The target is a twin-arginine translocation signal domain-containing protein from a Chloroflexota bacterium.

Target sequence: MKDQVSRRQILKGVAAAGVLGGLSVPSAAFANGDEGNRGGSRIRWDLIELNIIGGAPELKPGGEATARAEDDSALNLTGSGTFRPGHPRQVTGGGKWSTDNTDVGPSSGTNNTYRVTELISWHPAPGSLPPTADDDIGNREDARSGLAVLRIAYSDGLDGVLVVSCMLPVGSPHSMDEGFNATRHFVNFFHPDPPTAGNHSNRTAFHVLRHGEDD

Starting minibinder: DNEEKLEELLEEVRKEIRKKGISDENAHIILDTLRIVYPKFADYEDLDELGKKIAERLIEALQ

Co-folded model of the target and the binder:
Amino acid sequence: MKDQVSRRQILKGVAAAGVLGGLSVPSAAFANGDEGNRGGSRIRWDLIELNIIGGAPELKPGGEATARAEDDSALNLTGSGTFRPGHPRQVTGGGKWSTDNTDVGPSSGTNNTYRVTELISWHPAPGSLPPTADDDIGNREDARSGLAVLRIAYSDGLDGVLVVSCMLPVGSPHSMDEGFNATRHFVNFFHPDPPTAGNHSNRTAFHVLRHGEDD
Amino acid sequence: DNEEKLEELLEEVRKEIRKKGISDENAHIILDTLRIVYPKFADYEDLDELGKKIAERLIEALQ
């Protein structure tokens, strides 16, 4: 991979004024030009279902994904939501969680949910769905590769971080991966299960939302 | 190299965690999240700047 002359791999992240060290860090513009719309477009994220129909992918909402801790215990999530880059508290969404890791408490009670409380950072990447993809979540051309770091709150009162990573098959950087990483208490579920097909696909999606944006 | 730069960033973050009195649980989350997220940006031209921004946002959210 060529270094600084490879324009295909150059991306800028979302900038924030510097708290660490007290120096102002220049704002990185949103890579895809979305910041021009009254503070930028909302982004929808999903843990997805993926079907293969006639050799082509079909993306649906309502999927499930797993990530594992070092001891191979699992955290399973469903979920979706929205966020607005540059407006960290303009977030929606969440999902359900379960785990077989007894150190972070059993999945007890009848309502094992989590909600997104804040966007920590959003980092778009190049990449697109193949033209043959059947996108049941949003417009195929609005799909984006990228990485979102989200603050989450579990229904039992614990806080955590959810990292959602999406690497679309056409043109995404090789350093990106696919799936989620999440924390719960002191346990890091940082090893995503391999992507596959079905409802439990271990896959994600991001879509730019063009309609219904109010701010 | 990126591993060396990440360790330097983590050291700066540890100092800030201690200065702000951030809980051990949240400190663990901040540092470990940086460890998993930073390498995903290995192909980015502005990795150092990006890493600092991510760290600052994590500290702000979890302090």
């Amino acid at each position: 991979m060529k270094d600084q002359v490879s324009r295909r791999q150059i991306l800028k992240g979302v900038a924030a004024a510097g708290v660490l060290g007290g120096l102002s860090v220049p704002s990185a513009a949103f890579a895809n030009g979305d910041e021009g719309n009254r503070g930028g477009s909302r982004i929808r994220w999903d843990l997805i279902e993926l079907n293969i129909i006639g050799g082509a992918p079909e993306l649906k909402p309502g999927g499930e994904a797993t990530a594992r801790a070092e001891d191979d215990s699992a955290l399973n999530l469903t979920g979706s939501g929205t966020f607005r880059p540059g407006h960290p508290r303009q977030v929606t969404g969440g999902g359900k969680w379960s785990t077989d890791n007894t150190d972070v408490g059993p999945s007890s009670g009848t309502n094992n949910t989590y909600r997104v409380t804040e966007l920590i950072s959003w980092h778009p990447a190049p990449g697109s769905l193949p033209p043959t993809a059947d996108d049941d979540i949003g417009n195929r051309e609005d799909a984006r590769s990228g990485l979102a770091v989200l603050r989450i709150a579990y229904s039992d009162g614990l806080d955590g971080v959810l990292v959602v990573s999406c690497m679309l098959p056409v043109g995404s950087p090789h350093s990106m991966d696919e799936g989620f990483n999440a924390t719960r208490h002191f346990v890091n579920f940082f090893h995503p299960d391999p992507p596959t097909a079905g409802n439990h696909s271990n896959r994600t999606a991001f879509h730019v939302l063009r309609h219904g944006e109010d701010d | 190299d990126n591993e060396e730069k990440l360790e330097e960033l983590l050291e700066e973050v540890r100092k800030e965690i201690r200065k702000k009195g951030i809980s051990d649980e949240n400190a663990h989350i901040i540092l470990d999240t940086l460890r998993i997220v930073y390498p995903k940006f290995a192909d980015y031209e502005d990795l150092d700047e990006l890493g600092k921004k991510i760290a600052e946002r994590l500290i702000e959210a979890l302090q």

All structures and outcomes here were predicted rather than measured, so real binding may differ.

## Round 1: A61K

With A61K in its third helix, the binder was predicted to bind more weakly. Lysine kept alanine's contact with target I120 and its backbone hydrogen bond to target R151, and added a salt bridge to target E118. The pose shifted, but the contacts did not explain the setback. A61 stayed.

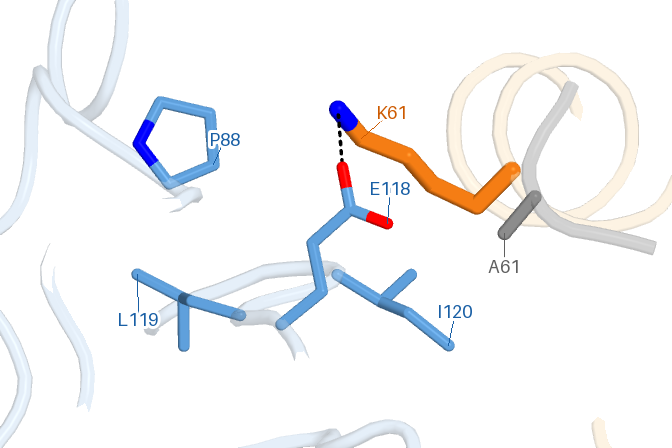
A61K beside target E118 and I120, with the old side chain gray, the new one orange and target residues blue. In every panel, a dashed line is a polar contact in that particular model; the text follows the consensus of the predictions, so the two can differ.

## Round 2: F41Y

The modelled interface deteriorated with F41Y in helix 2. Both rings lay against target H123 and L147, and tyrosine added a hydrogen bond to the H123 backbone. However, the binder shifted and lost some packing against target I120, F186 and N188. The larger side chain may have fitted poorly, and it was dropped.

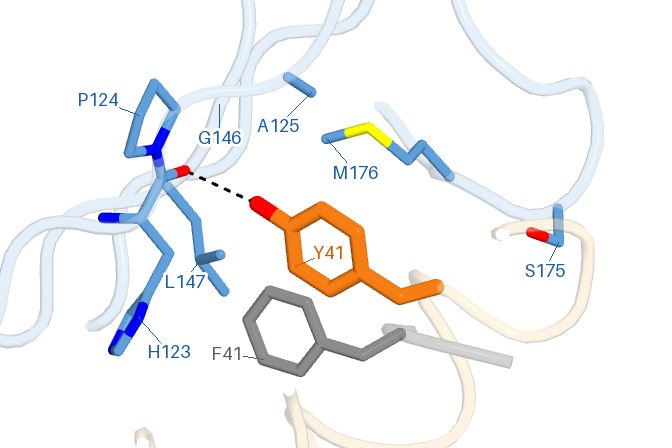
F41Y near target H123, P124 and L147.

## Round 3: E56V

E56V, in helix 3, was predicted to tighten binding. Glutamate had touched target G18 and V19 and hydrogen-bonded to the V19 backbone, whereas valine met target L20. As the pose adjusted, binder D43 gained a hydrogen bond to the target H174 backbone, and binder Y44 reached target A125 and P173. Either nonpolar contact or removal of the charge could have helped. This variant became the parent for further changes.

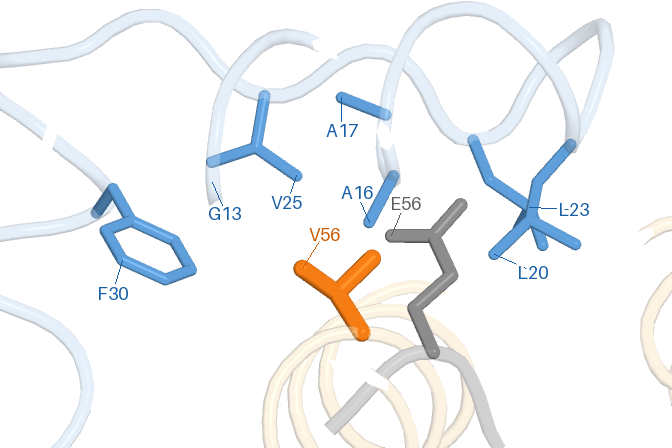
E56V with target L20, L23 and V25.

## Round 4: E45P

The loop change E45P made the modelled interface worse than the parent's. Neither residue touched the target consistently, yet hydrogen bonds from binder H28 to target N188 and from binder R57 to the target L119 backbone disappeared. Proline restricts the backbone and may have altered how the helices sat. E45 was retained.

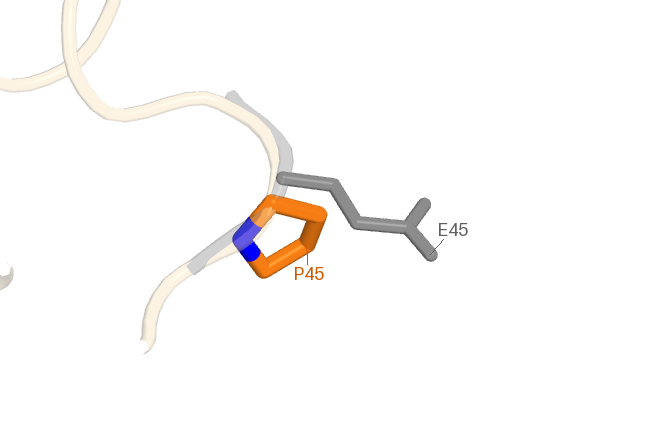
E45P in the binder loop, with no target residue close enough to show.

## Round 5: K52E

Weaker binding was predicted for K52E in helix 3. Lysine had rested against target L23, while glutamate found no lasting partner and the pose moved. The lost packing or the charge reversal may have been responsible, and the change was discarded.

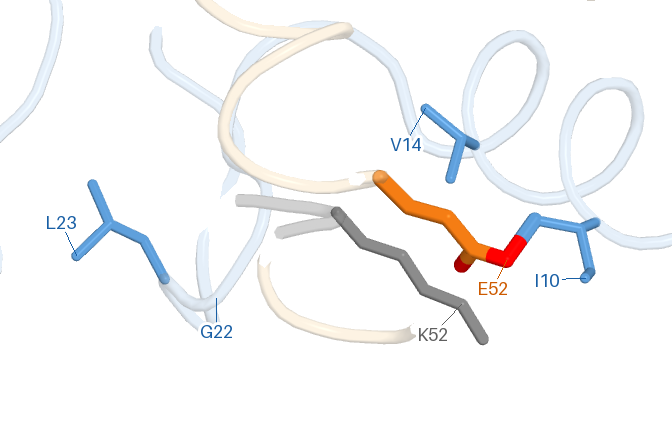
K52E near target V14, G22 and L23.

## Round 6: D32S

The modelled interface improved with D32S in helix 2. Like aspartate, serine hydrogen-bonded to target N188 and touched target F190. A plausible reading is that a neutral side chain was easier to shield from water beside that aromatic ring. The parent now carried E56V/D32S.

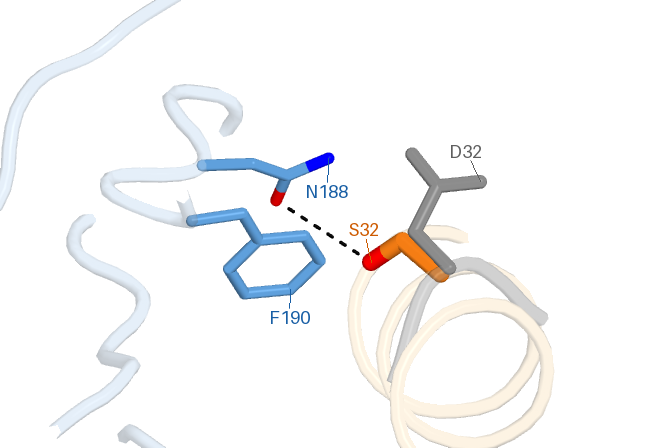
D32S next to target N188 and F190.

## Round 7: H28N

The helix 2 variant H28N was predicted to bind more weakly than the parent. Histidine had leaned on target F186 while hydrogen-bonding to its backbone and to target N188. Asparagine kept only the packing, probably because it could not span those polar partners. H28 remained.

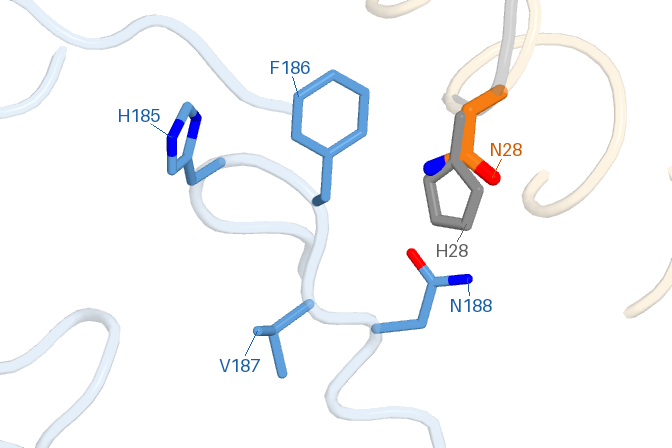
H28N alongside target F186 and N188.

## Round 8: R57I

With R57I in helix 3, the modelled interface deteriorated sharply. Arginine had contacted target F30 and I120, but isoleucine reached only I120. The pose shifted, and helix 2 gave up contacts with target V161, T183 and F186 while gaining others. Arginine's reach or charge may have helped seat the binder, and it was kept.

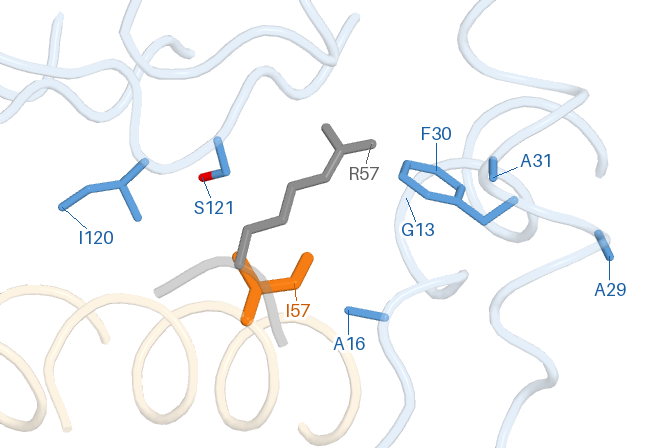
R57I with target F30, I120 and S121.

## Round 9: L50F

L50F in helix 3 left predicted binding about the same. Leucine had sat against target H123, which phenylalanine only grazed. The extra bulk seemed to offer no net benefit, so the parent kept L50.

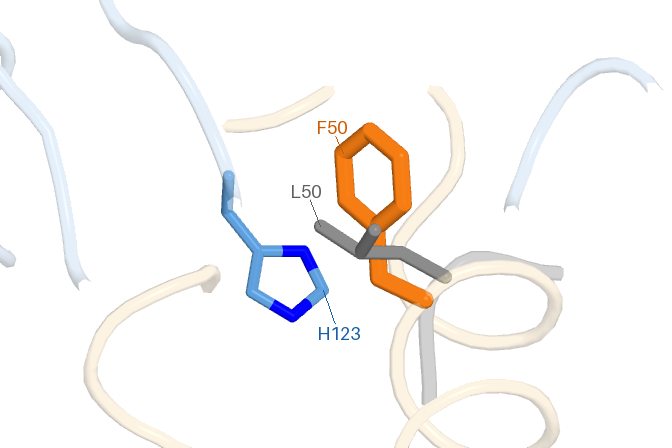
L50F beside target H123.

## Round 10: V56R

The modelled interface was no better or worse with V56R. In this parent, valine only brushed target G18 and V25, and arginine made no persistent contact. That suggested the gain in round 3 owed more to removing glutamate than to valine's packing. V56 stayed.

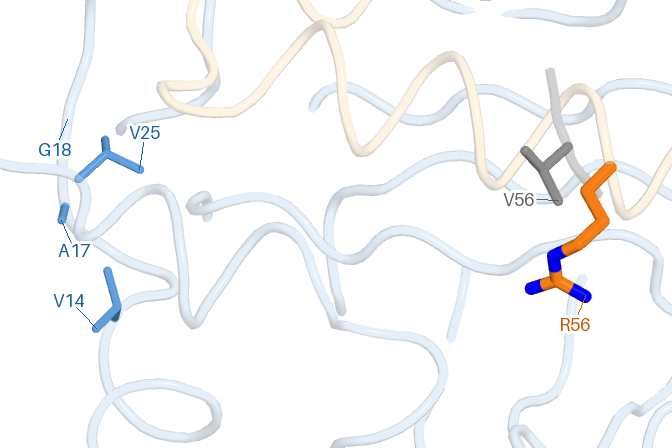
V56R near target G18 and V25.

## Round 11: F41L

The binder carrying F41L was predicted to bind more tightly. Leucine kept the contact with target H123 but let go of target L147. In the shifted pose, binder Y44 gained packing and a hydrogen bond with H123, and binder E25 bonded to target H185, although binder D43 lost its bonds to the target backbone. Given the tyrosine result, a smaller side chain here probably let its neighbours settle better. F41L joined the parent.

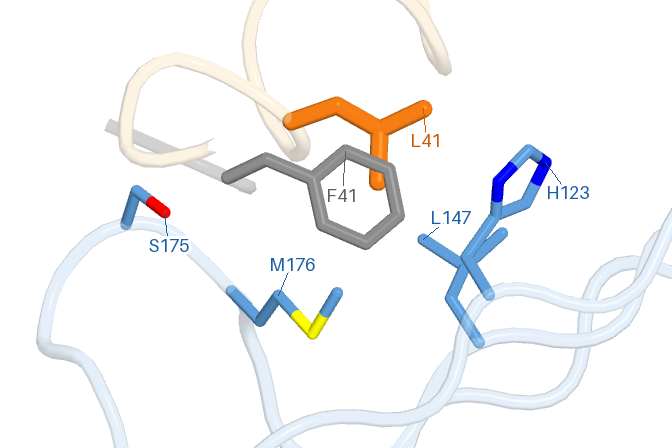
F41L among target H123, L147 and M176.

## Round 12: S32V

Predicted binding hardly moved with S32V. Valine touched target N188 and F190 but could not make serine's hydrogen bond to N188. That bond therefore looked replaceable, and the absence of aspartate's charge seemed the likelier advantage of both residues. Serine was retained.

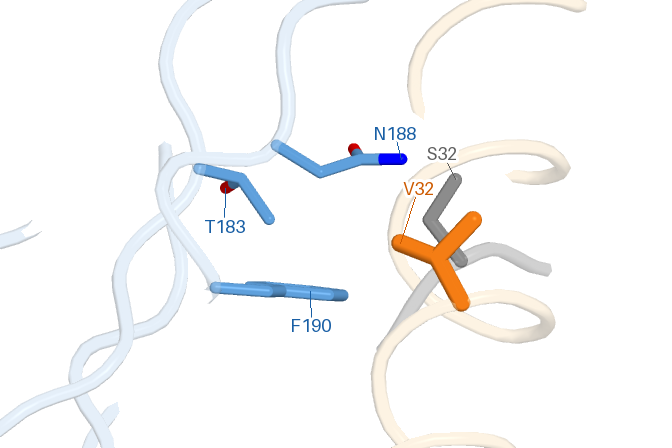
S32V with target T183, N188 and F190.

## Round 13: K40Y

K40Y, in helix 2, gave a modelled interface on a par with the parent's. Tyrosine traded lysine's salt bridge to target D177 for hydrogen bonds to target D177 and N181, keeping contact with target L147 and adding target M176. The exchange appeared roughly even, and K40 stayed.

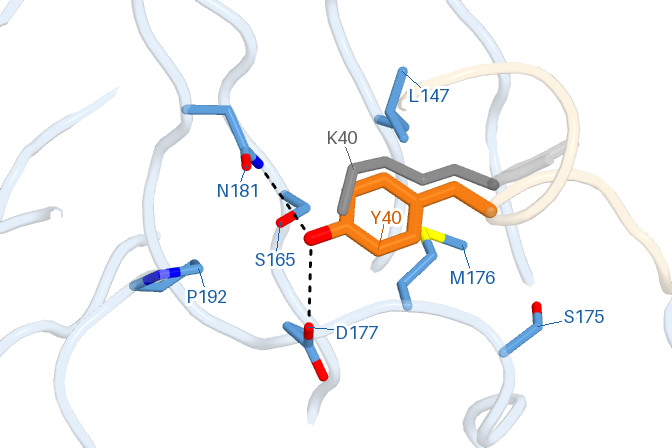
K40Y amid target L147, M176, D177 and N181.

## Round 14: E25Q

E25Q in helix 2 made little difference to predicted binding. Glutamine lost the hydrogen bond to target H185 but still lay against H185 and F186, suggesting that neither the bond nor the charge was essential. The parent was unchanged.

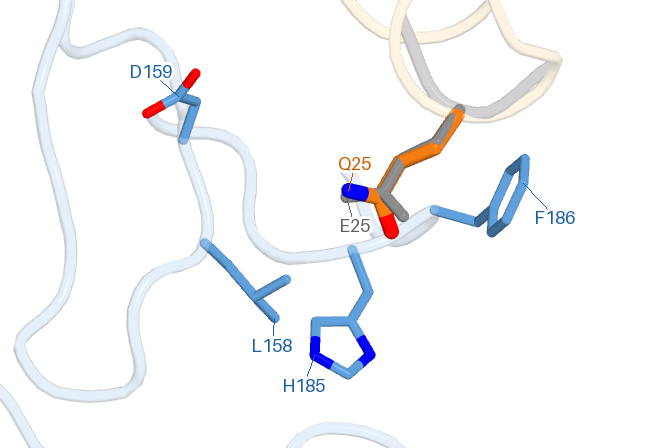
E25Q beside target H185 and F186.

## Round 15: D43T

The modelled interface held about level after the loop change D43T. Aspartate's hydrogen bond to target S175 gave way to a threonine contact with target P173 as the pose shifted. One may have offset the other, and the change was not carried forward.

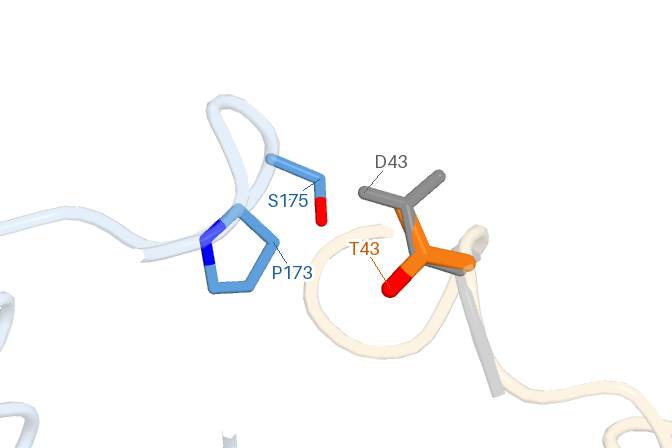
D43T near target P173 and S175, with the old binder overlaid on the new pose.

## Round 16: K53R

The helix 3 variant K53R was predicted to bind about as well as the parent. Neither side chain engaged the target steadily and the positive charge was preserved, which probably explained the small effect despite a shift in pose. K53 remained.

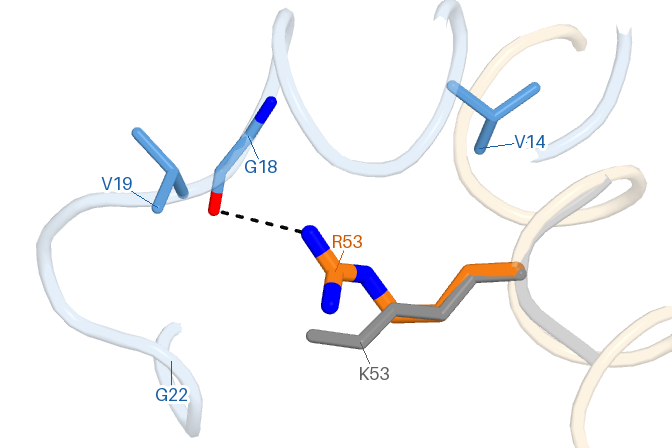
K53R near target G18 and V19, with the old binder superimposed on the new pose.

## What the predictions favored

The best design carried D32S/F41L/E56V. Its interface was modelled with confidence, and it was predicted to bind far more tightly than the starting design.

Final sequence: DNEEKLEELLEEVRKEIRKKGISDENAHIILSTLRIVYPKLADYEDLDELGKKIAVRLIEALQ

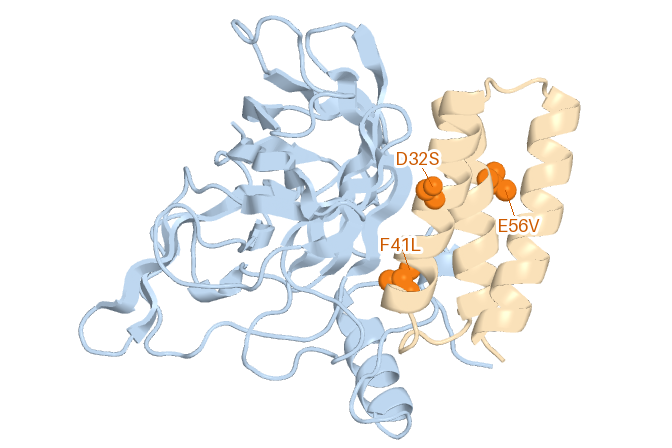
The final complex, with the target pale blue, the binder pale orange and the D32S/F41L/E56V side chains as orange spheres.

Helix 2 carried much of the modelled interface. Binder I29, T33, I36 and V37 covered a largely nonpolar strand surface that included target V149, V161, V163 and F190, although these binder positions were never varied. Beside them, the predictions favored histidine at binder position 28, linking target F186 and N188, and a small neutral residue such as serine or valine at 32. At binder position 41 they preferred leucine to an aromatic ring, with binder Y44 hydrogen-bonded to the backbone of target H123 and P124.

On helix 3, binder R57, L58 and A61 gathered around target I120. The predictions strongly favored the long, charged arginine over isoleucine at 57, and preferred alanine to lysine at 61. Binder positions 25, 40, 43, 50 and 53 tolerated the alternatives tried.

The binder choices to avoid, by these predictions, were acidic residues at 32, 52 and 56, asparagine at 28, tyrosine at 41, proline at 45 and above all isoleucine at 57. An added hydrogen bond or salt bridge was no guarantee of tighter predicted binding to this target.